# Shaping a minibinder against a Paenibacillus stress-response protein

Our starting design is a helical minibinder of 91 residues, set against a stress-response A/B barrel domain-containing protein from Paenibacillus. Every structure and change in binding here comes from computation, not from experiment.

Target sequence: MVEHLVLFKLKETTTSDQRAEIVETLYTLASIEGIVEFSAGVNHSEEGKSNGFEVGMRIAFRDREALDAYLPSGQHQTTIGKIREHFADVIVLDYTH

Starting design: NDDADINPANIGNPAADRRLYRDIMRLLRYARRQARTGPNAARKMRLLARIRRLVDRIKRAADAGDRRAYRRLFRALRRLIRLLRRFGIIF

The predicted pose of the binder on its target:
Amino acid sequence: MVEHLVLFKLKETTTSDQRAEIVETLYTLASIEGIVEFSAGVNHSEEGKSNGFEVGMRIAFRDREALDAYLPSGQHQTTIGKIREHFADVIVLDYTH
Amino acid sequence: NDDADINPANIGNPAADRRLYRDIMRLLRYARRQARTGPNAARKMRLLARIRRLVDRIKRAADAGDRRAYRRLFRALRRLIRLLRRFGIIF
């Protein structure tokens, strides 16, 4: 199973309402074929180690081929296209278990 | 089910192939717009040119009915698409 973890840093102009809408829009990815588990949410860590990243997303894919089909998919492109104007930075971490 | 699109025995399914072609061409259009004005433009444009040439080879293999070349070229294409993440284009 392949874990696809994505952290989003948002532009300073992004409101808390827009941040909530971003999370909801990310949840529409959950219907994409090959996804076993999906979650996303607003960062509430108090440890001082977040470096300004405000939103997290976790996608568990069945295998590497499912991740590879997801990346160029039209559903993925459409969903990210609705919200990427708010992105200041993105970190991605993939691992297999 | 879309598991069939990933299975090697199902590579070359007409509907799945058309969907993937459309998605790749859409991605290339977006990526070219991003690459023209940002950092690393030359490296991004070189990668995109490699991807486009590979797409053209895949189409020629499909038109010729060369199923083995088609499958090999698609696997190579998927590897190049993953490299687009290095430039912040997809994630």

The binder's first helix lays Asp23, Arg26 and Leu27 along the target's stretch from Pro72 to Thr78, while its Tyr30 reaches target Arg84. From the third helix, Arg82 and Arg85 form salt bridges with target Asp68 and Asp94. At the binder's tail, Ile90 rests on target Leu71 and Phe91 sits in a hydrophobic pocket.

Each step mutates the incumbent, the best binder so far.

## The tail and the flanking helices

Step 1. Imagine a binder with valine 55 to isoleucine, arginine 85 to glutamate and phenylalanine 91 to tyrosine. Val55, in the second helix, has no steady target contact, Arg85 pairs with target Asp94, and Phe91 nestles among target Phe8, Ile80, Phe87 and Val90. How would its affinity compare?

Prediction: higher, and it becomes the incumbent. Tyr91 keeps those pocket contacts, while its backbone hydrogen bond moves from target His76 to His4. Glu85 leans on target Leu71 despite the like charge of Asp94 nearby, and Ile55 stays off the interface. Better packing may outweigh the lost salt bridge, but no single mutation can take the credit.

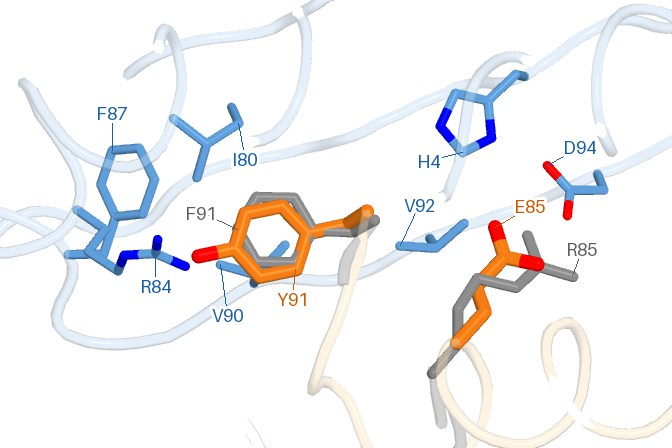
Phenylalanine 91 to tyrosine and arginine 85 to glutamate near target His4, Phe87 and Asp94, with old side chains gray, new ones orange and target residues blue. These views use one predicted model apiece and draw its polar contacts as dashes; the discussion ignores those that don't recur across predictions.

Step 2. What happens with proline 8 to leucine, leucine 27 to arginine and glutamate 85 to asparagine? Pro8 lies in a loop off the interface, Leu27 touches target Pro72 and Gln77, and Glu85 touches target Leu71.

Prediction: binding gets far weaker, with no reliable pose. A charge in place of Leu27's nonpolar contact is one plausible cause among the three changes.

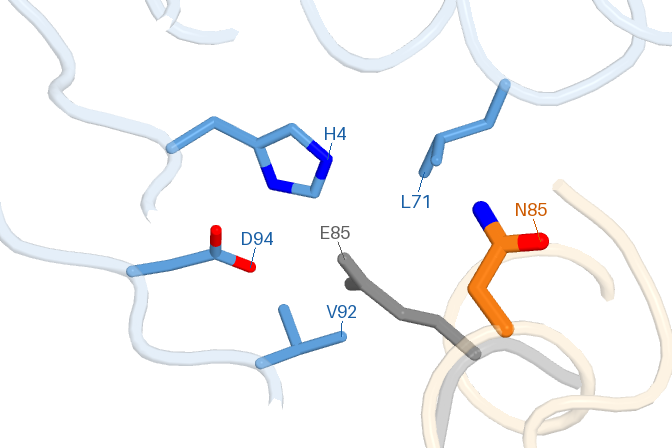
Glutamate 85 to asparagine, overlaid on the earlier pose near target Leu71 and Asp94.

Step 3. Tyr91 fills the target's pocket. Should tyrosine 91 to aspartate be avoided?

Prediction: yes, binding drops steeply and the placement becomes uncertain. A small, charged carboxylate probably cannot replace an aromatic ring among nonpolar side chains.

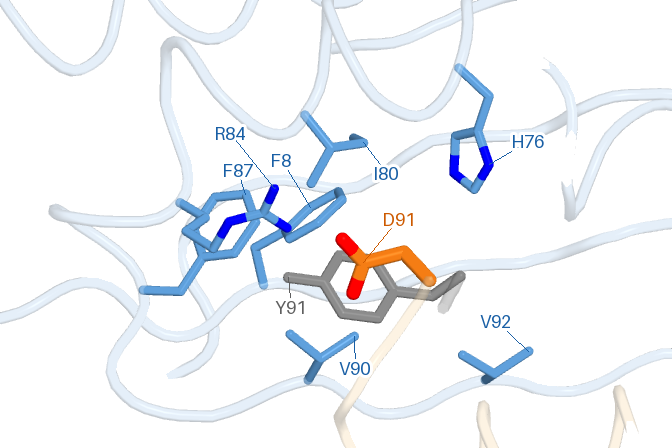
Tyrosine 91 to aspartate beside target Phe8, Ile80, Phe87 and Val90.

## The first helix and its surroundings

Step 4. Asp23 touches target Ser73 and hydrogen-bonds to the backbone of target Gly74, while its own backbone bonds to target Gln77. How does aspartate 23 to lysine measure up?

Prediction: it probably falls far below the incumbent, and no dependable pose emerges. Aspartate's short side chain likely accepts a backbone hydrogen bond, which lysine's cannot.

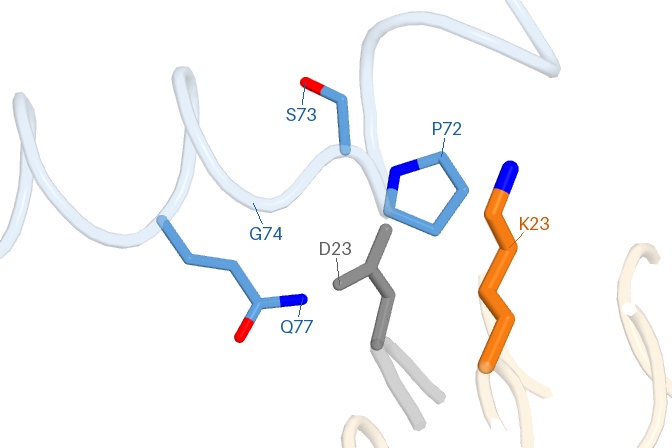
Aspartate 23 to lysine beside target Ser73, Gly74 and Gln77.

Step 5. Imagine isoleucine 6 to valine, alanine 9 to aspartate and aspartate 23 to methionine. The first two positions are in a loop without steady target contacts, whereas Asp23 bonds to target Gly74. How would affinity compare?

Prediction: far lower, without a trustworthy pose. Losing Asp23's hydrogen bond is the natural suspect, though the loop mutations may contribute.

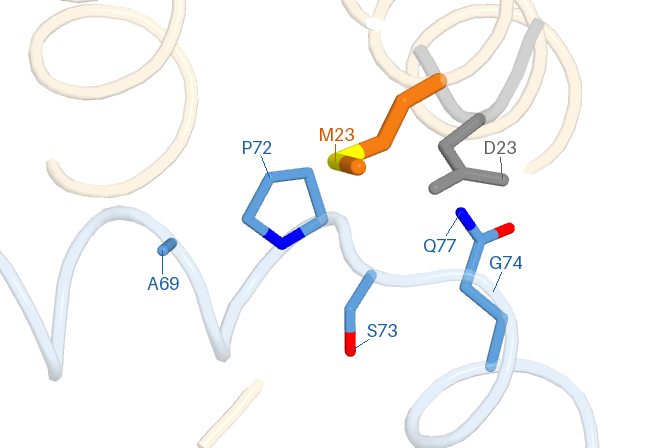
Aspartate 23 to methionine, overlaid on the earlier pose near target Ser73, Gly74 and Gln77.

Step 6. Ile24 grazes target Pro72, while Gln34 in the first helix and Ile58 in the second make no lasting target contact. What happens with isoleucine 24 to valine, glutamine 34 to leucine and isoleucine 58 to methionine?

Prediction: binding improves, and all three are carried forward. The mutated positions gain no contacts, but the binder's Arg78 now forms a salt bridge with target Asp68, and its Ile81 reaches target Leu71. Together the mutations may seat the third helix better.

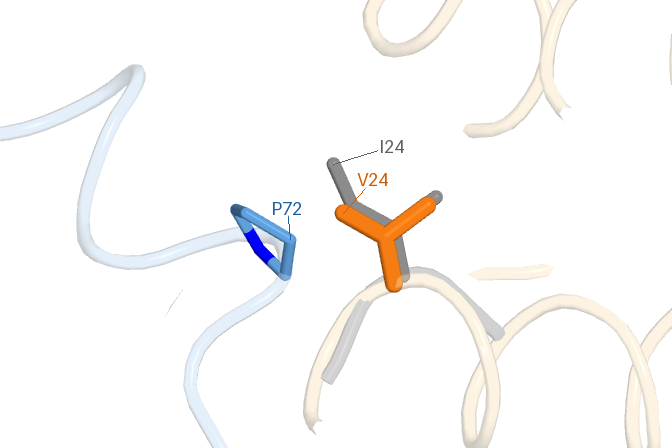
Isoleucine 24 to valine beside target Pro72.

Step 7. Asn7, in the binder's opening loop, brushes target Glu65. Should asparagine 7 to arginine be avoided?

Prediction: not necessarily; it is roughly neutral, and the incumbent stays. Although the binder's Arg78 now touches target Glu65, Arg7 finds no steady partner, so its charge probably adds little.

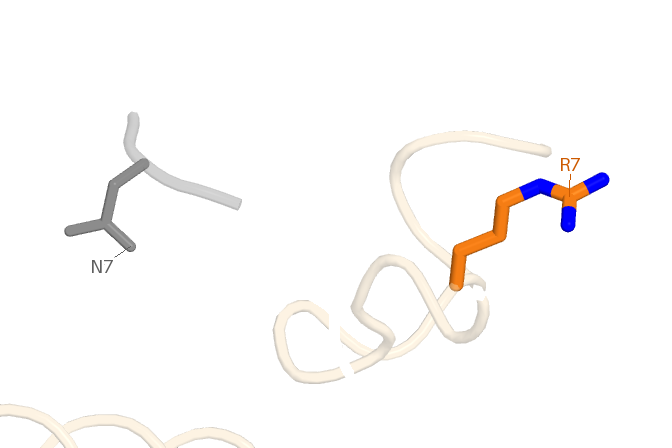
Asparagine 7 to arginine, with the old binder overlaid on the new pose and no target residue close enough to draw.

Step 8. Arg26 hydrogen-bonds to target Gly74 and Thr78, Leu27 lies against target Pro72 and Gln77, and Arg82 pairs with target Asp68. How do arginine 26 to serine, leucine 27 to isoleucine and arginine 82 to alanine fare together?

Prediction: they probably underperform by a wide margin, leaving the pose unresolved. Serine and alanine likely cannot reach the arginines' partners, but we cannot divide the blame.

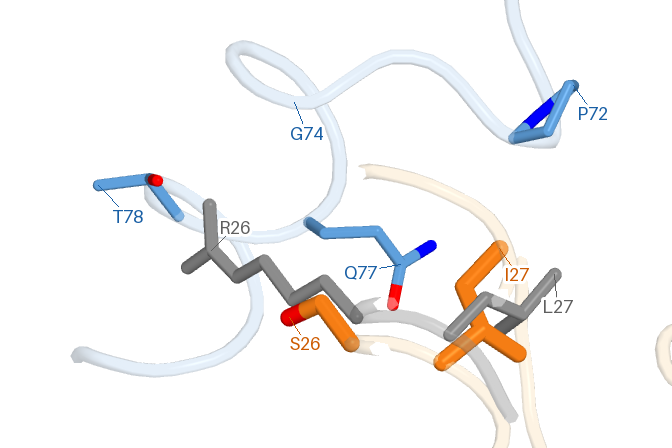
Leucine 27 to isoleucine and arginine 26 to serine near target Pro72, Gly74, Gln77 and Thr78.

## The third helix and the pocket

Step 9. Glu85 rests on target Leu71, close to target Asp94. Imagine only glutamate 85 to aspartate: how would affinity compare?

Prediction: far lower. Asp85 remains near Asp94 but touches target Val92 instead of Leu71, and the backbone of binder Tyr91 gains a bond to target Tyr70. With charge unchanged, length seems to matter: the shorter side chain may keep the repulsion while giving up useful packing.

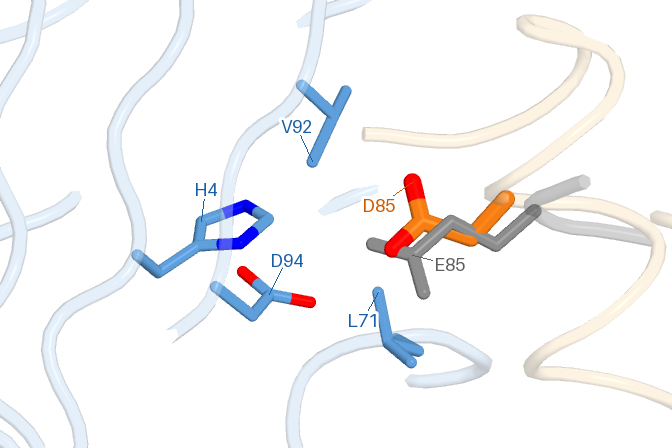
Glutamate 85 to aspartate among target Leu71, Val92 and Asp94.

Step 10. Tyr91 occupies the pocket and bonds through its backbone to target His4. What happens with tyrosine 91 to phenylalanine?

Prediction: binding gets weaker. Phe91 keeps the same pocket contacts and backbone bond, and binder Arg78 even picks up target Glu65. The hydroxyl appears to help, but the contacts do not show how.

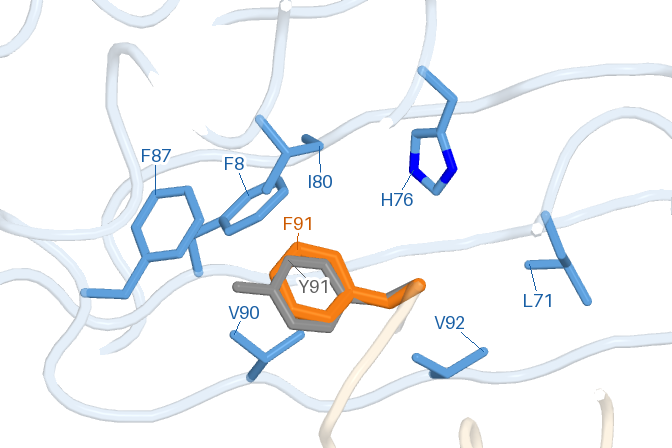
Tyrosine 91 to phenylalanine among target Phe8, Ile80, Phe87 and Val90.

Step 11. Leu20 skims target Pro72, Leu27 sits against it, and Arg82 pairs with target Asp68. Should the combination of leucine 20 to isoleucine, leucine 27 to asparagine and arginine 82 to tyrosine be avoided?

Prediction: yes, binding drops sharply and no credible pose remains. Giving up both nonpolar packing and a salt bridge could explain this, though neither loss is isolated.

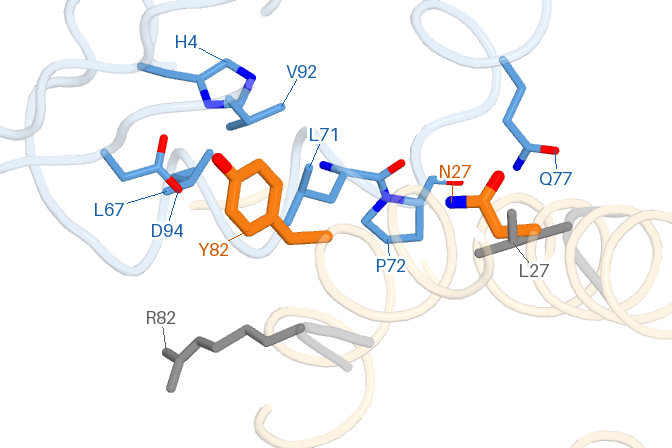
Arginine 82 to tyrosine and leucine 27 to asparagine, overlaid on the earlier pose near target Leu71, Pro72 and Gln77.

Step 12. The binder's Phe74, in the third helix, has no steady target contact. How does phenylalanine 74 to tyrosine measure up?

Prediction: it probably outperforms the incumbent, and so replaces it. Tyr74 lightly touches target Glu65 and Ala69, and binder Arg78 settles against Glu65. The hydroxyl may suit this polar rim. Arg78's new contact is unlikely to be the whole reason, since steps 7 and 10 also produce it.

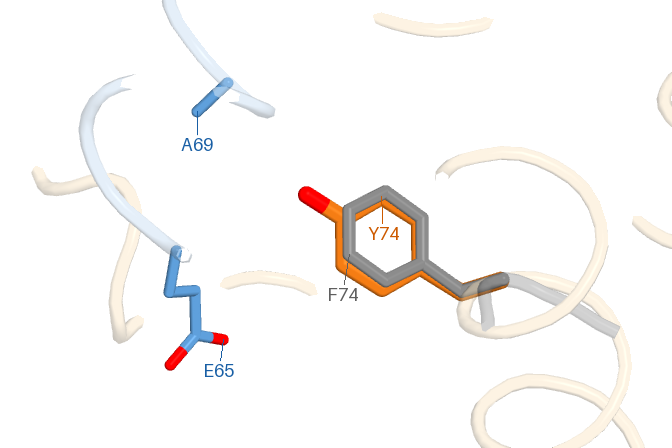
Phenylalanine 74 to tyrosine beside target Glu65 and Ala69.

## Across both sides of the interface

Step 13. Asp23 bonds to target Gly74, Glu85 touches target Leu71, and Tyr91 holds the pocket. Imagine aspartate 23 to glutamate, glutamate 85 to arginine and tyrosine 91 to phenylalanine. How would affinity compare?

Prediction: far lower, with the placement in doubt. Phe91 is already unfavorable alone, and the other two mutations may compound the loss.

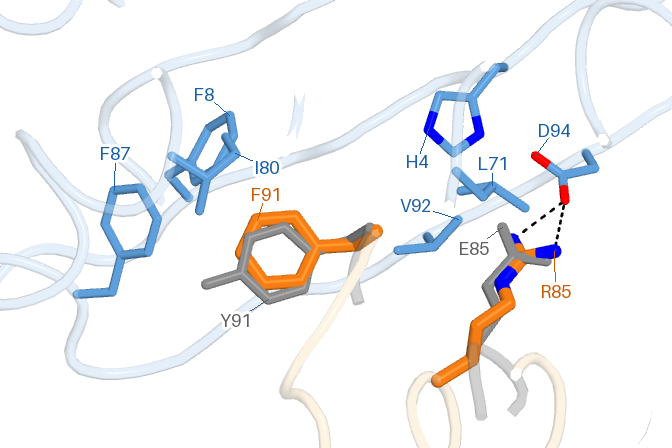
Tyrosine 91 to phenylalanine and glutamate 85 to arginine near target Phe8, Leu71 and Asp94.

Step 14. Asp23 and Arg26 both bond to target Gly74, and Ile90 covers target Leu71. What happens with aspartate 23 to glycine, arginine 26 to tryptophan and isoleucine 90 to asparagine?

Prediction: binding gets much weaker, and no convincing pose appears. The changes probably disrupt the hydrogen-bond network and the tail's nonpolar contact at once.

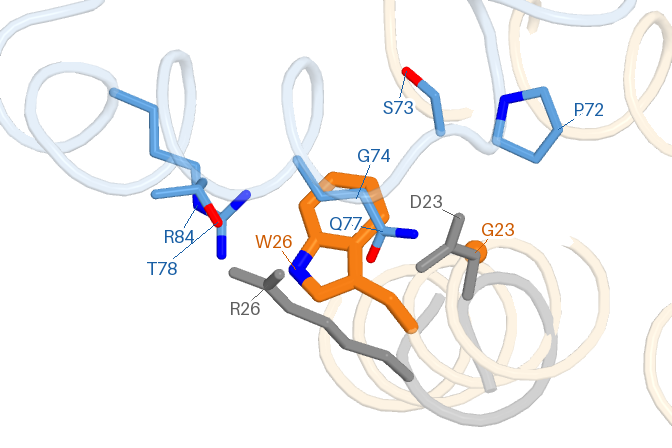
Arginine 26 to tryptophan and aspartate 23 to glycine, overlaid on the earlier pose near target Gly74, Gln77 and Thr78.

Step 15. Asp23 fits against target Ser73 and Gly74. Should aspartate 23 to glutamate, on its own, be avoided?

Prediction: yes, binding falls steeply and the pose is unreliable. Negative charge is not enough; one extra methylene probably misplaces the carboxylate. This mutation could by itself account for step 13.

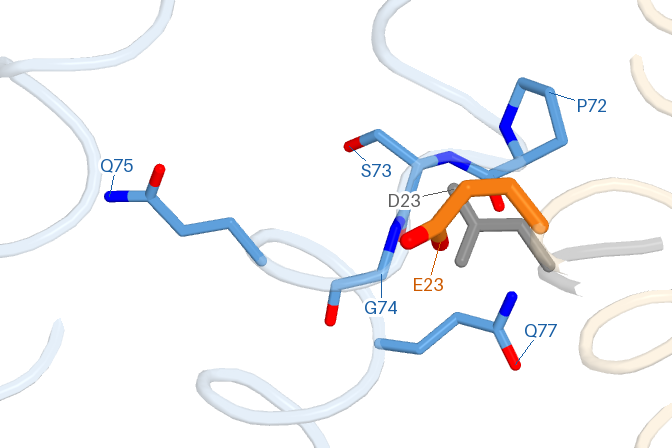
Aspartate 23 to glutamate, overlaid on the earlier pose near target Ser73, Gly74 and Gln77.

Step 16. Thr37, in the first helix, is off the interface, while Glu85 touches target Leu71 and Tyr91 fills the pocket. How do threonine 37 to serine, glutamate 85 to arginine and tyrosine 91 to phenylalanine fare?

Prediction: they probably fall far short of the incumbent, with no settled pose. Asp23 is intact this time, which casts suspicion on the Arg85 and Phe91 pair without clearing Ser37.

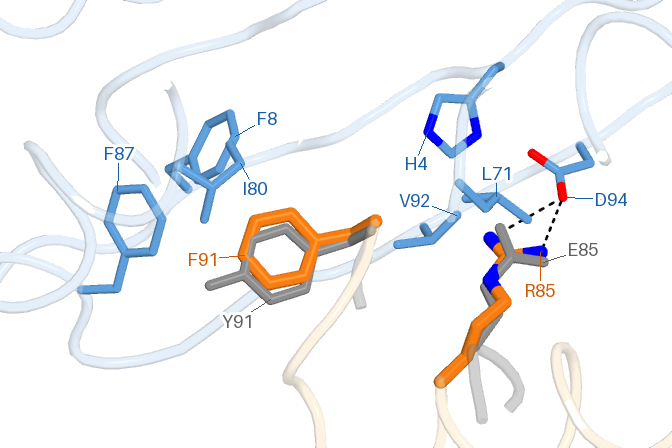
Tyrosine 91 to phenylalanine and glutamate 85 to arginine beside target His4, Phe87 and Asp94.

Step 17. Leu20, in the first helix, only just reaches target Pro72. Imagine leucine 20 to alanine: how would affinity compare?

Prediction: far lower. Ala20 makes no steady contact, binder Arg26 loses its bond to target Gly74 and its packing against target Thr78, and binder Ile81 leaves target Leu71. Leucine's bulk probably holds the interface residues in position.

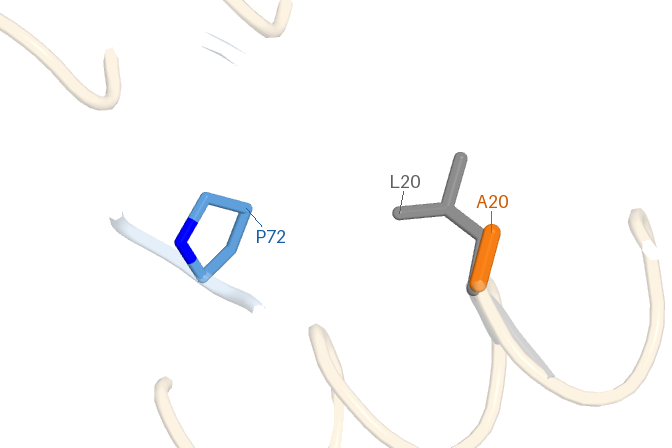
Leucine 20 to alanine beside target Pro72.

Step 18. Tyr74 brushes target Glu65 and Ala69, Glu85 rests on target Leu71, and Tyr91 sits in the pocket. What happens with tyrosine 74 to phenylalanine, glutamate 85 to arginine and tyrosine 91 to phenylalanine?

Prediction: binding gets far weaker, even though Arg85 touches Leu71 and restores the salt bridge to target Asp94. Phe74 leaves the rim, and Phe91 stays in the pocket but loses the bond to target His4. In the first helix, Arg26 and Leu27 lose their bonds to target Gly74 and Gln77, respectively. One salt bridge apparently cannot offset these losses.

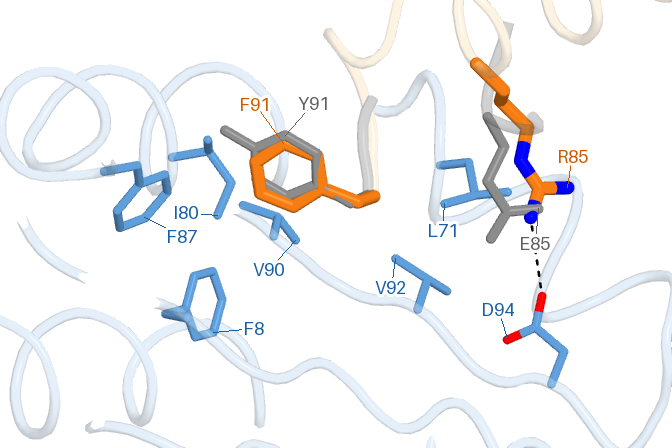
Tyrosine 91 to phenylalanine and glutamate 85 to arginine near target Leu71, Val90 and Asp94.

## What this target wants

The best design comes from step 12 and also carries the mutations of steps 1 and 6. It is predicted to bind far better than the start, with a confidently modelled interface.

Final design: NDDADINPANIGNPAADRRLYRDVMRLLRYARRLARTGPNAARKMRLLARIRRLIDRMKRAADAGDRRAYRRLYRALRRLIRLLERFGIIY

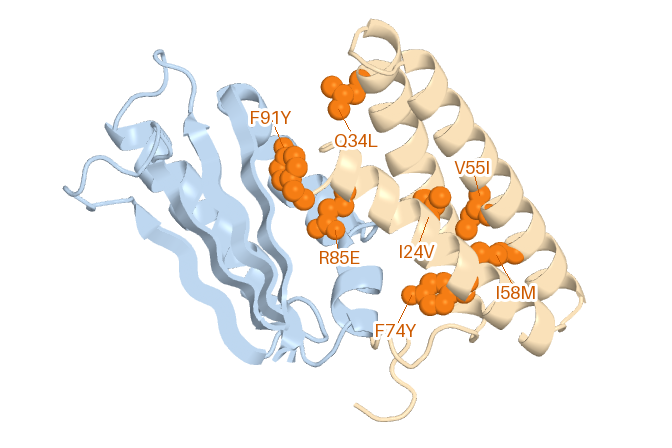
The whole final complex, with the target pale blue, the binder pale orange and side chains that differ from the start as orange spheres.

On the binder's first helix, the predictions favor aspartate at 23 against the target's Gly74 backbone, with leucine's bulk at 20 for support. They also favor keeping Arg26 for hydrogen bonds and Leu27 for nonpolar packing, though these two are only changed in combinations.

On the third helix, the favored design sets Arg78 and Arg82 against target Asp68, Ile81 against target Leu71 and Pro72, and tyrosine at 74 along the rim. Position 85 favors glutamate over aspartate; arginine there is never tested alone. In the tail, Ile90 covers target Leu71, and the pocket calls for an aromatic ring at 91, preferably tyrosine.

The predictions argue against putting a carboxylate in that pocket, lengthening Asp23, or shortening Leu20 or Glu85, even when a swap preserves charge or the residue hardly touches the target.